# An antibody Fv against a bacterial DUF493 protein

The target was a bacterial DUF493 domain-containing protein, possibly just one domain of it.

Target sequence: MIDTEFRSEERFARLSIAYDTAEEKECVSSHVDSIIAKYARKPEEIYTTKVANGKEVLVIEYHDCDRQTGDIFEEIMKSLNITCCS

Starting antibody: VH: QVQLVQSGAEVKKPGASVKVSCKASGYNFTDYPMHWVRQAPGQGLEWMGETTSVPGMITYNEKFKGKATMTRDTSTSTAYMELSSLRSEDTAVYYCTILPGKDNPENYWGQGTLVTVSS VL: DIVMTQTPLSLSVTPGQPASISCRSSQSVVNSNGNTLLEWYLQKPGQSPKLLIYKVSNRYSGVPDRFSGSGSGTGFTLKISRVEAEDVGVYYCFQSTFYPLTFGGGTKLEIK

The predicted pose of the binder on its target:
Amino acid sequence: MIDTEFRSEERFARLSIAYDTAEEKECVSSHVDSIIAKYARKPEEIYTTKVANGKEVLVIEYHDCDRQTGDIFEEIMKSLNITCCS
Amino acid sequence: QVQLVQSGAEVKKPGASVKVSCKASGYNFTDYPMHWVRQAPGQGLEWMGETTSVPGMITYNEKFKGKATMTRDTSTSTAYMELSSLRSEDTAVYYCTILPGKDNPENYWGQGTLVTVSS
Amino acid sequence: DIVMTQTPLSLSVTPGQPASISCRSSQSVVNSNGNTLLEWYLQKPGQSPKLLIYKVSNRYSGVPDRFSGSGSGTGFTLKISRVEAEDVGVYYCFQSTFYPLTFGGGTKLEIK
Repeated sequence: MIDTEFRSEERFARLSIAYDTAEEKECVSSHVDSIIAKYARKPEEIYTTKVANGKEVLVIEYHDCDRQTGDIFEEIMKSLNITCCS
Repeated sequence: QVQLVQSGAEVKKPGASVKVSCKASGYNFTDYPMHWVRQAPGQGLEWMGETTSVPGMITYNEKFKGKATMTRDTSTSTAYMELSSLRSEDTAVYYCTILPGKDNPENYWGQGTLVTVSS
Repeated sequence: DIVMTQTPLSLSVTPGQPASISCRSSQSVVNSNGNTLLEWYLQKPGQSPKLLIYKVSNRYSGVPDRFSGSGSGTGFTLKISRVEAEDVGVYYCFQSTFYPLTFGGGTKLEIK
């Protein structure tokens, strides 16, 4: 199951994407990379980490307050719901 | 025609809560973010925050975090803004609005909801 | 936060004469992709705000051509070539490029 969490603060925006399987990881990574590639504005940080329950999470951070970042994250979340969510 | 119809005026005491509704019609509700803007009596406009159709995707003006909670119900095409722990300085007209974006010039405003907080 | 400063705070204009309203931002409202989401609104007495100009210089549908917008970077101008009685109200500039989205303080237009 793919779960997402969006957080927006004064000087950054973060999208966290949790997945369970290698197939989900590949689907998530592929779609995120594809969508980000469409925009000149690139994230300052993109990395994977593990949270307390052992799930792997892809984290994407933009370190600004550009409204376009919201559009990028919305596109990512909608794409994952259609394509990678099962 | 696109319409944003807001709930009626409210009079509240300090410490109470209020939930303002904004019913949208004439477009696909999930196509545009909903913004909230306030205007205190005799004062200017102040942007409060933005919700999208994606659950949990909300951007608040930091000034209103903890004061305002913005939600939407796609089944009824209705956006909501709840204000908690009301104080007299929360007295204002509150608007829901669709604002222009990069690729979309659409602009629509609700009629406004006056919230009066008095002891 | 980007502060939008409008001048003048009020105008009194004879019908048929031009008017000009200035809006200056405390920092650039142009993002890294070159987008400038700068708008002008008119709020007539007792009404909701109405969009006049979006993306600096584009007139919104139904807005008379006597309204025009210009500017770049941090300085923007709304011009009314011939003021009419129906133009009375408060004009707001608005930047929606960067969060939080911010309005100018408003310029009140009256008929002399």

The site comprised a helical stretch from Arg67 to Lys78, strand residues Phe6, Ser8 and Ala13, and loop residues 9–10, 39–41 and 64–66. Every structure and binding outcome here came from computation rather than experiment.

Residues are numbered sequentially along each chain, not by an antibody scheme. Those marked VH or VL belong to the binder, and the rest to the target. Each mutant was built on and compared with the template, the best design up to that point.

## CDR-L1 and the Tyr39–Arg41 loop

The VL N33D mutant was predicted to be better able to bind the target. VL Asn33 had hydrogen-bonded to Gln68. The aspartate lay against Tyr39, Ala40 and Gln68 and hydrogen-bonded to the backbone of Ala40 and Arg41, while VL Asn31 picked up a bond to Gln68. A carboxylate is a good acceptor for backbone NH groups, which probably explains the gain. This mutant became the template.

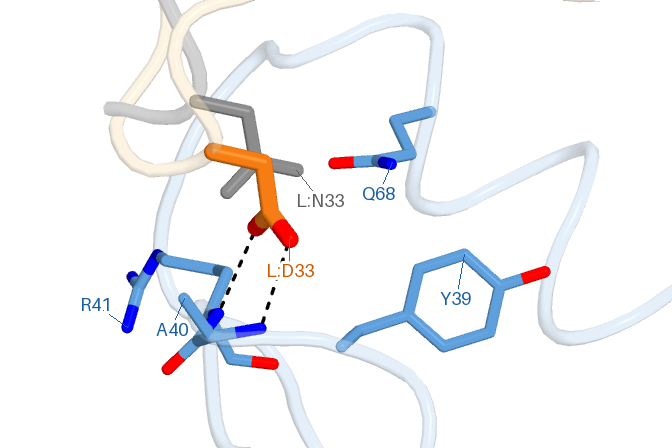
VL N33D beside Tyr39, Ala40, Arg41 and Gln68, with the old side chain gray, the new one orange and target residues blue. In every panel, a dashed line is a polar contact in that particular model; the description keeps to bonds found in a majority of the models.

Modeling suggested that, upon VH T30A/VL D33L, the binder lost much of its affinity. The complex could not be placed reliably. Leucine cannot make the side-chain hydrogen bonds of VL Asp33, a plausible cause, but VH Thr30, whose backbone had bonded to Lys78, changed too.

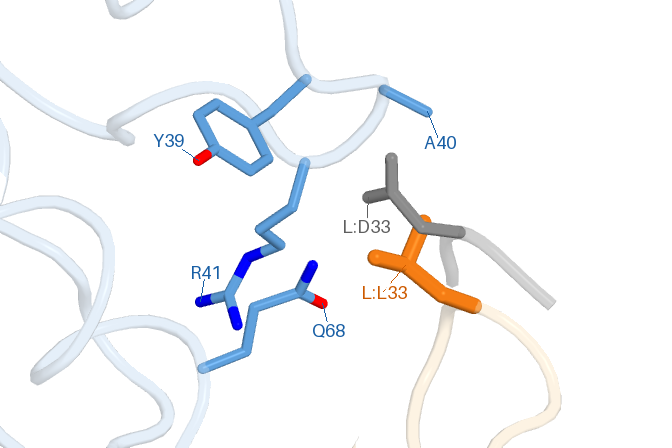
VL D33L with Tyr39, Ala40, Arg41 and Gln68.

## CDR-H2 and the loops around Arg67

The VH V54R/I58S mutant showed essentially unchanged predicted binding. VH Val54 had rested on Met77 and Lys78, whereas arginine kept only Met77. VH position 58 remained marginal, grazing Ser8 instead of Phe6. VH Thr59 gained a hydrogen bond to Ser8 and VH Met57 lost Gly70, so small gains and losses may have cancelled. The template was kept.

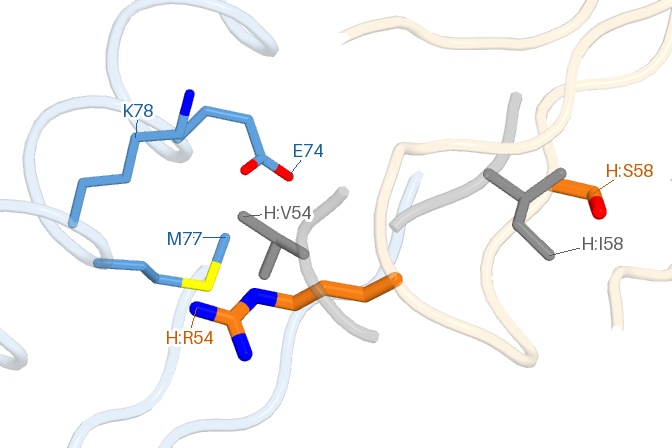
VH V54R/I58S with Glu74, Met77 and Lys78.

Our model estimated that VL N31T/F98W sharply diminished binding. No dependable arrangement emerged. VL Asn31 had hydrogen-bonded to Asp66 and Gln68, and VL Phe98 had covered Cys65 and Asp66. Threonine might have been too short or tryptophan too bulky, but their effects could not be separated.

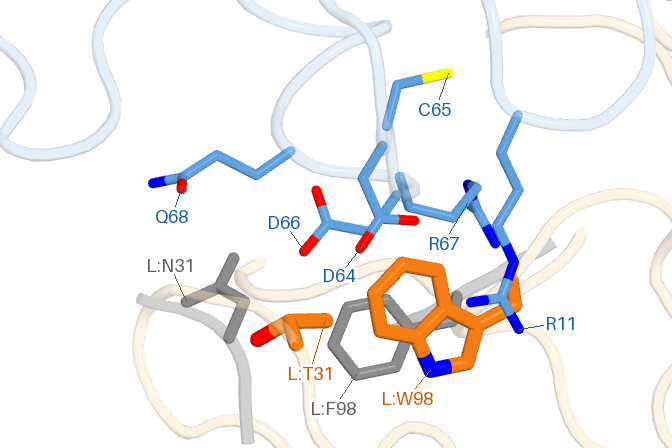
VL N31T/F98W with Arg11 and the Asp64–Gln68 segment.

Following VH S53Y/VL L101I, the modeled complex was about equally stable. VH Ser53 had only brushed Glu74 and Lys78, while tyrosine leaned on Lys78 and hydrogen-bonded to Asn81. VL Ile101 met Arg67 as leucine had. The added contacts brought no evident benefit, and neither replacement was retained.

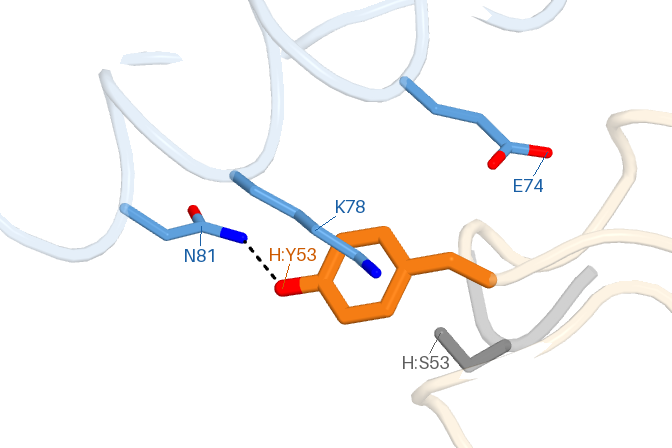
VH S53Y with Glu74, Lys78 and Asn81.

The VH L99K/VL N35S mutant was predicted to be far less able to bind. Its position on the target was uncertain. VH Leu99 and VL Asn35 had made only glancing contact with Arg67 and Gln68, respectively, so lost contacts hardly explain the drop. Lysine near Arg67 may have been repelled, or either replacement may have disturbed its loop.

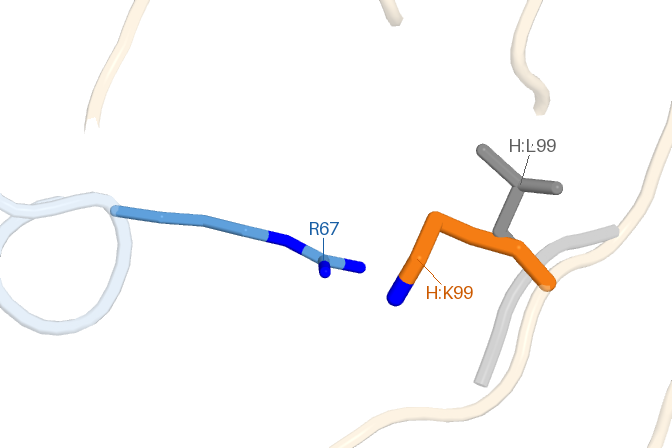
VH L99K near Arg67, with the mutant laid onto the template's pose.

## CDR-L3 and the Asp64–Asp66 loop

Modeling suggested that, upon VL F98P, the binder lost affinity. Phenylalanine had packed against Cys65 and Asp66, but proline only skimmed these and Arg11. VL Asn31 also lost its bonds to Asp66 and Gln68, despite new hydrogen bonds elsewhere. The aromatic ring probably both covered this loop and helped position neighboring CDR-L1.

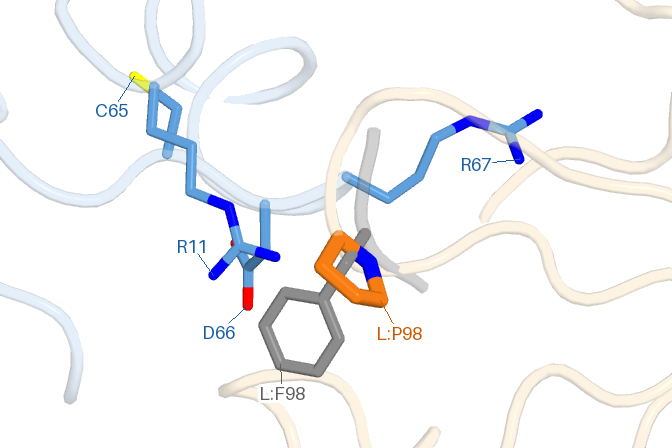
VL F98P with Arg11, Cys65, Asp66 and Arg67.

The VH P100D/VL F98R mutant showed reduced predicted binding. VL Arg98 traded ring packing for a salt bridge with Asp64 and a hydrogen bond to the Cys65 backbone, and VH Lys102 paired with Asp71. However, VH Asp100 lacked the backbone bond that proline had made to Arg67, and VL Asn31 again lost Asp66 and Gln68. The new charge pairs apparently could not compensate.

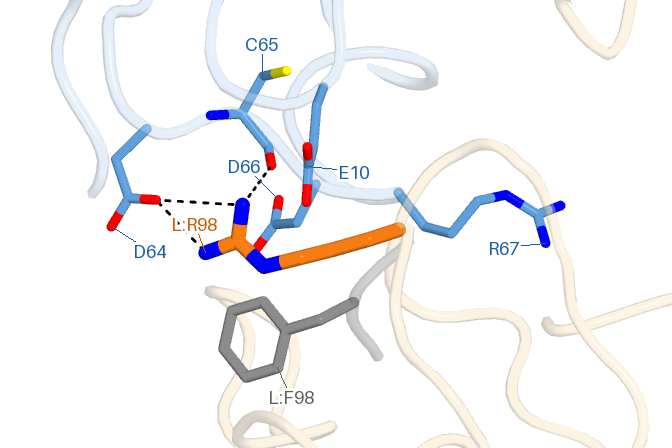
VL F98R with Glu10 and the Asp64–Arg67 segment.

Our model estimated that VL D33N/F98Y diminished binding. Tyrosine covered Cys65 and Asp66 just as phenylalanine had. VL Asn33 bonded to Gln68 and the Arg41 backbone but lost the aspartate's packing and its bond to Ala40. Since this reversed the earlier favorable replacement, position 33 was the likelier cause. The template still carried only VL N33D.

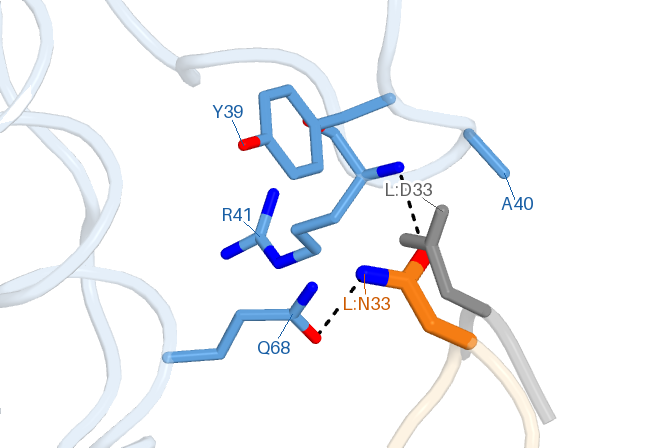
VL D33N with Tyr39, Ala40, Arg41 and Gln68.

## The helix, the strands and the Arg41 edge

Following VH T59H/VL S32D, the modeled complex was more stable. VH Thr59 had had no consistent partner, whereas histidine packed against Phe6. VL Asp32 added a salt bridge to the contact serine had made with Arg41, and VH Ser53 gained hydrogen bonds to Glu74 and Lys78. Either replacement could have been responsible, and both entered the template.

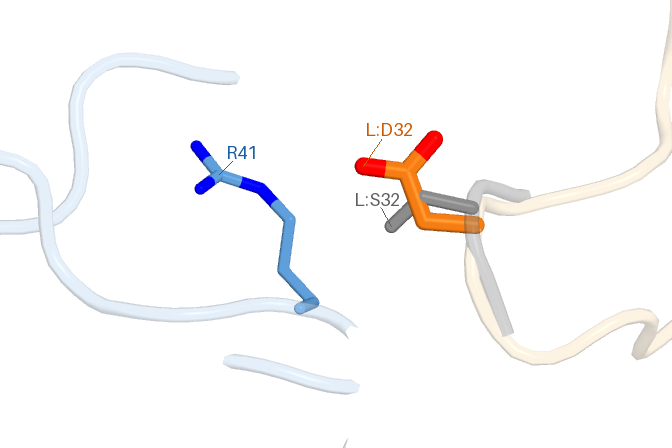
VL S32D beside Arg41.

The VH T52R/G56S mutant was predicted to be better able to bind. VH Thr52 had scarcely reached Glu74. Arginine stretched along Gly70, formed salt bridges with Asp71 and Glu74, and hydrogen-bonded to the Arg67 backbone, while VH Glu50 paired with Arg67. VH Ser56, like glycine, merely grazed Phe6. Matching the acidic helix face probably outweighed the nearby positive charge of Arg67, although the arginine was not tested alone. Both replacements were carried forward.

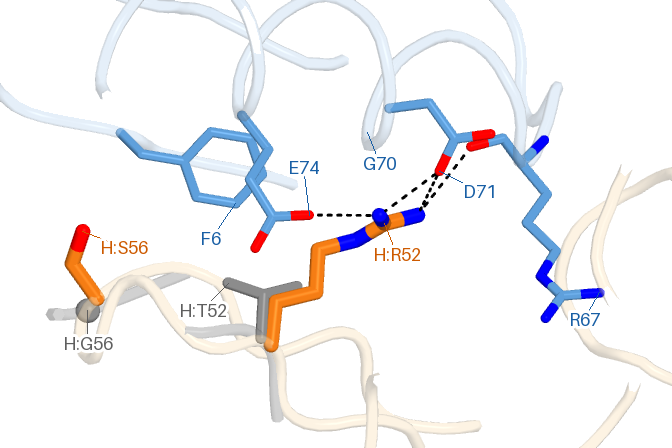
VH T52R/G56S with Phe6, Arg67, Gly70, Asp71 and Glu74.

Modeling suggested that, upon VL D32G/F98Y, the binder roughly retained its affinity. Glycine gave up the Arg41 salt bridge, and tyrosine again preserved the packing on Cys65 and Asp66. That salt bridge therefore seemed dispensable, and either ring seemed acceptable at VL position 98. The template stayed as it was.

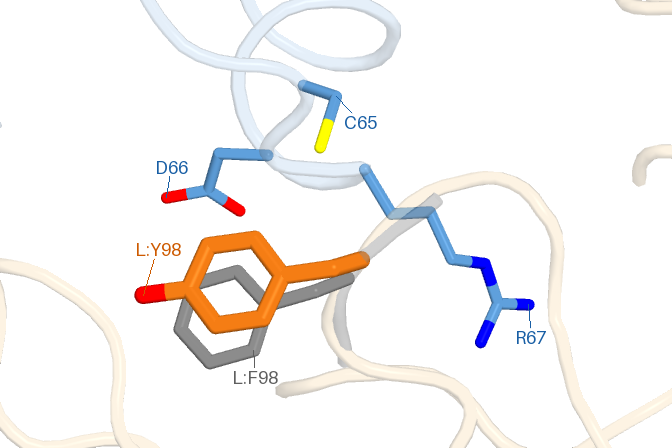
VL F98Y with Cys65, Asp66 and Arg67.

The VL L37R mutant showed much the same predicted binding. Leucine had lightly touched Arg67. Arginine formed a salt bridge with Asp71, and VH Lys102 gained contacts with Tyr39, Asp71 and Glu75. The new positive charge also sat close to Arg67, perhaps offsetting those gains, and the replacement was not adopted.

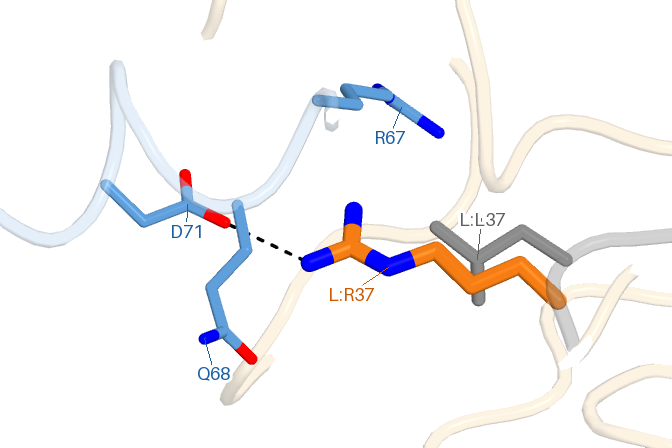
VL L37R with Arg67, Gln68 and Asp71.

Our model estimated that VL D32E did not appreciably change binding. Glutamate kept both the packing and the salt bridge with Arg41, consistent with a tolerant position. Aspartate stayed in the template.

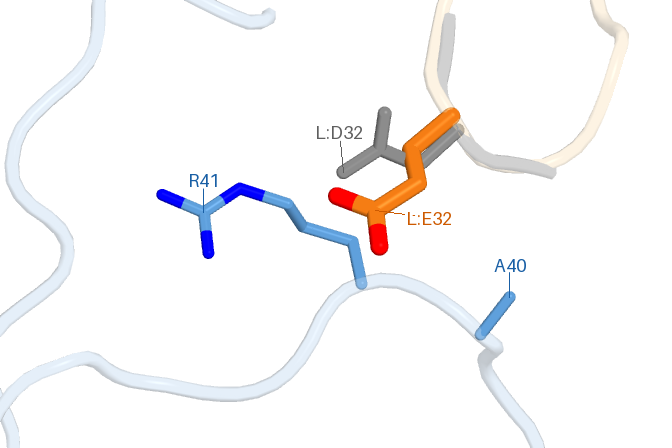
VL D32E with Ala40 and Arg41.

Following VH H35Y/H59W, the modeled complex was more stable. VH Tyr35 hydrogen-bonded to Arg67 as histidine had. VH His59 by then only skimmed Ser8, but tryptophan nestled among Phe6, Ser8, Ala13, Cys65, Thr69, Gly70 and Phe73. Filling this largely nonpolar hollow between strands and helix probably drove the gain, although the pair was not separated. Both were kept, despite the loss of the salt bridge between VH Glu50 and Arg67.

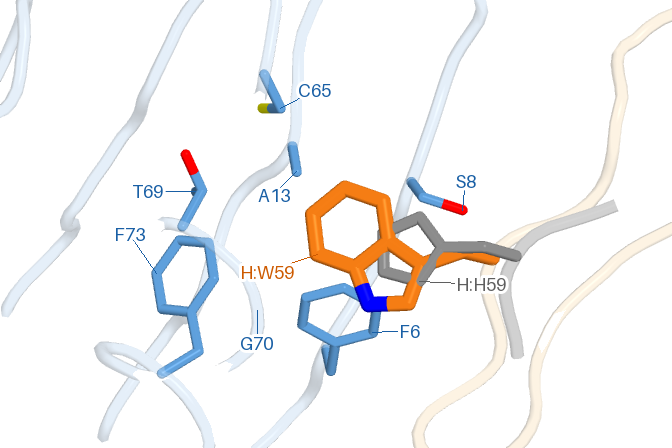
VH H59W with Phe6, Ser8, Ala13, Cys65, Thr69, Gly70 and Phe73.

## What the target wants from a binder

That mutant was the best overall, with a confidently modeled interface and far better predicted binding than the start. It carried VH H35Y/T52R/G56S/T59W and VL S32D/N33D.

Final antibody: VH: QVQLVQSGAEVKKPGASVKVSCKASGYNFTDYPMYWVRQAPGQGLEWMGETRSVPSMIWYNEKFKGKATMTRDTSTSTAYMELSSLRSEDTAVYYCTILPGKDNPENYWGQGTLVTVSS VL: DIVMTQTPLSLSVTPGQPASISCRSSQSVVNDDGNTLLEWYLQKPGQSPKLLIYKVSNRYSGVPDRFSGSGSGTGFTLKISRVEAEDVGVYYCFQSTFYPLTFGGGTKLEIK

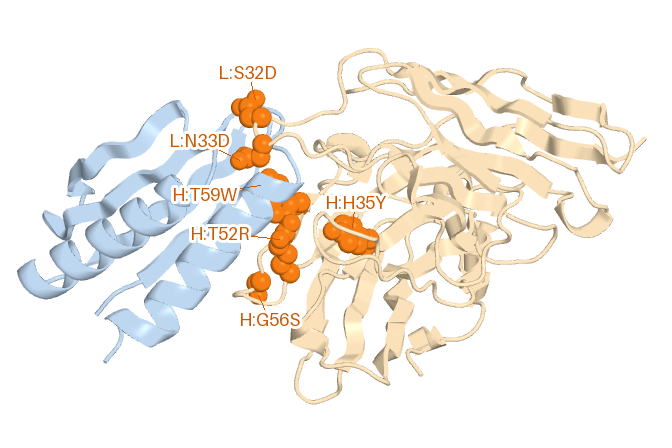
The whole final complex, with the target pale blue, the binder pale orange and side chains that differ from the start as orange spheres.

The predictions favored an interface centered on Arg67, held by hydrogen bonds from VH Tyr35 and VL Ser96 and from the backbones of VH Pro100 and VL Thr97. Around it, they favored aspartate at VL 33 for the Ala40–Arg41 backbone, the clearest single gain, and phenylalanine or tyrosine at VL 98 over Asp66, beside VL Asn31. The best design also placed a long cation at VH 52 against Asp71 and Glu74, and a large aromatic at VH 59 between Phe6 and Phe73, each introduced alongside another replacement.

The predictions argued against proline at VL 98 and, less directly, against arginine or tryptophan there, giving up VL Asp33, or putting lysine at VH 99. Extra salt bridges were no guarantee: VL 32 and VL 37 could lose or gain one with little predicted effect.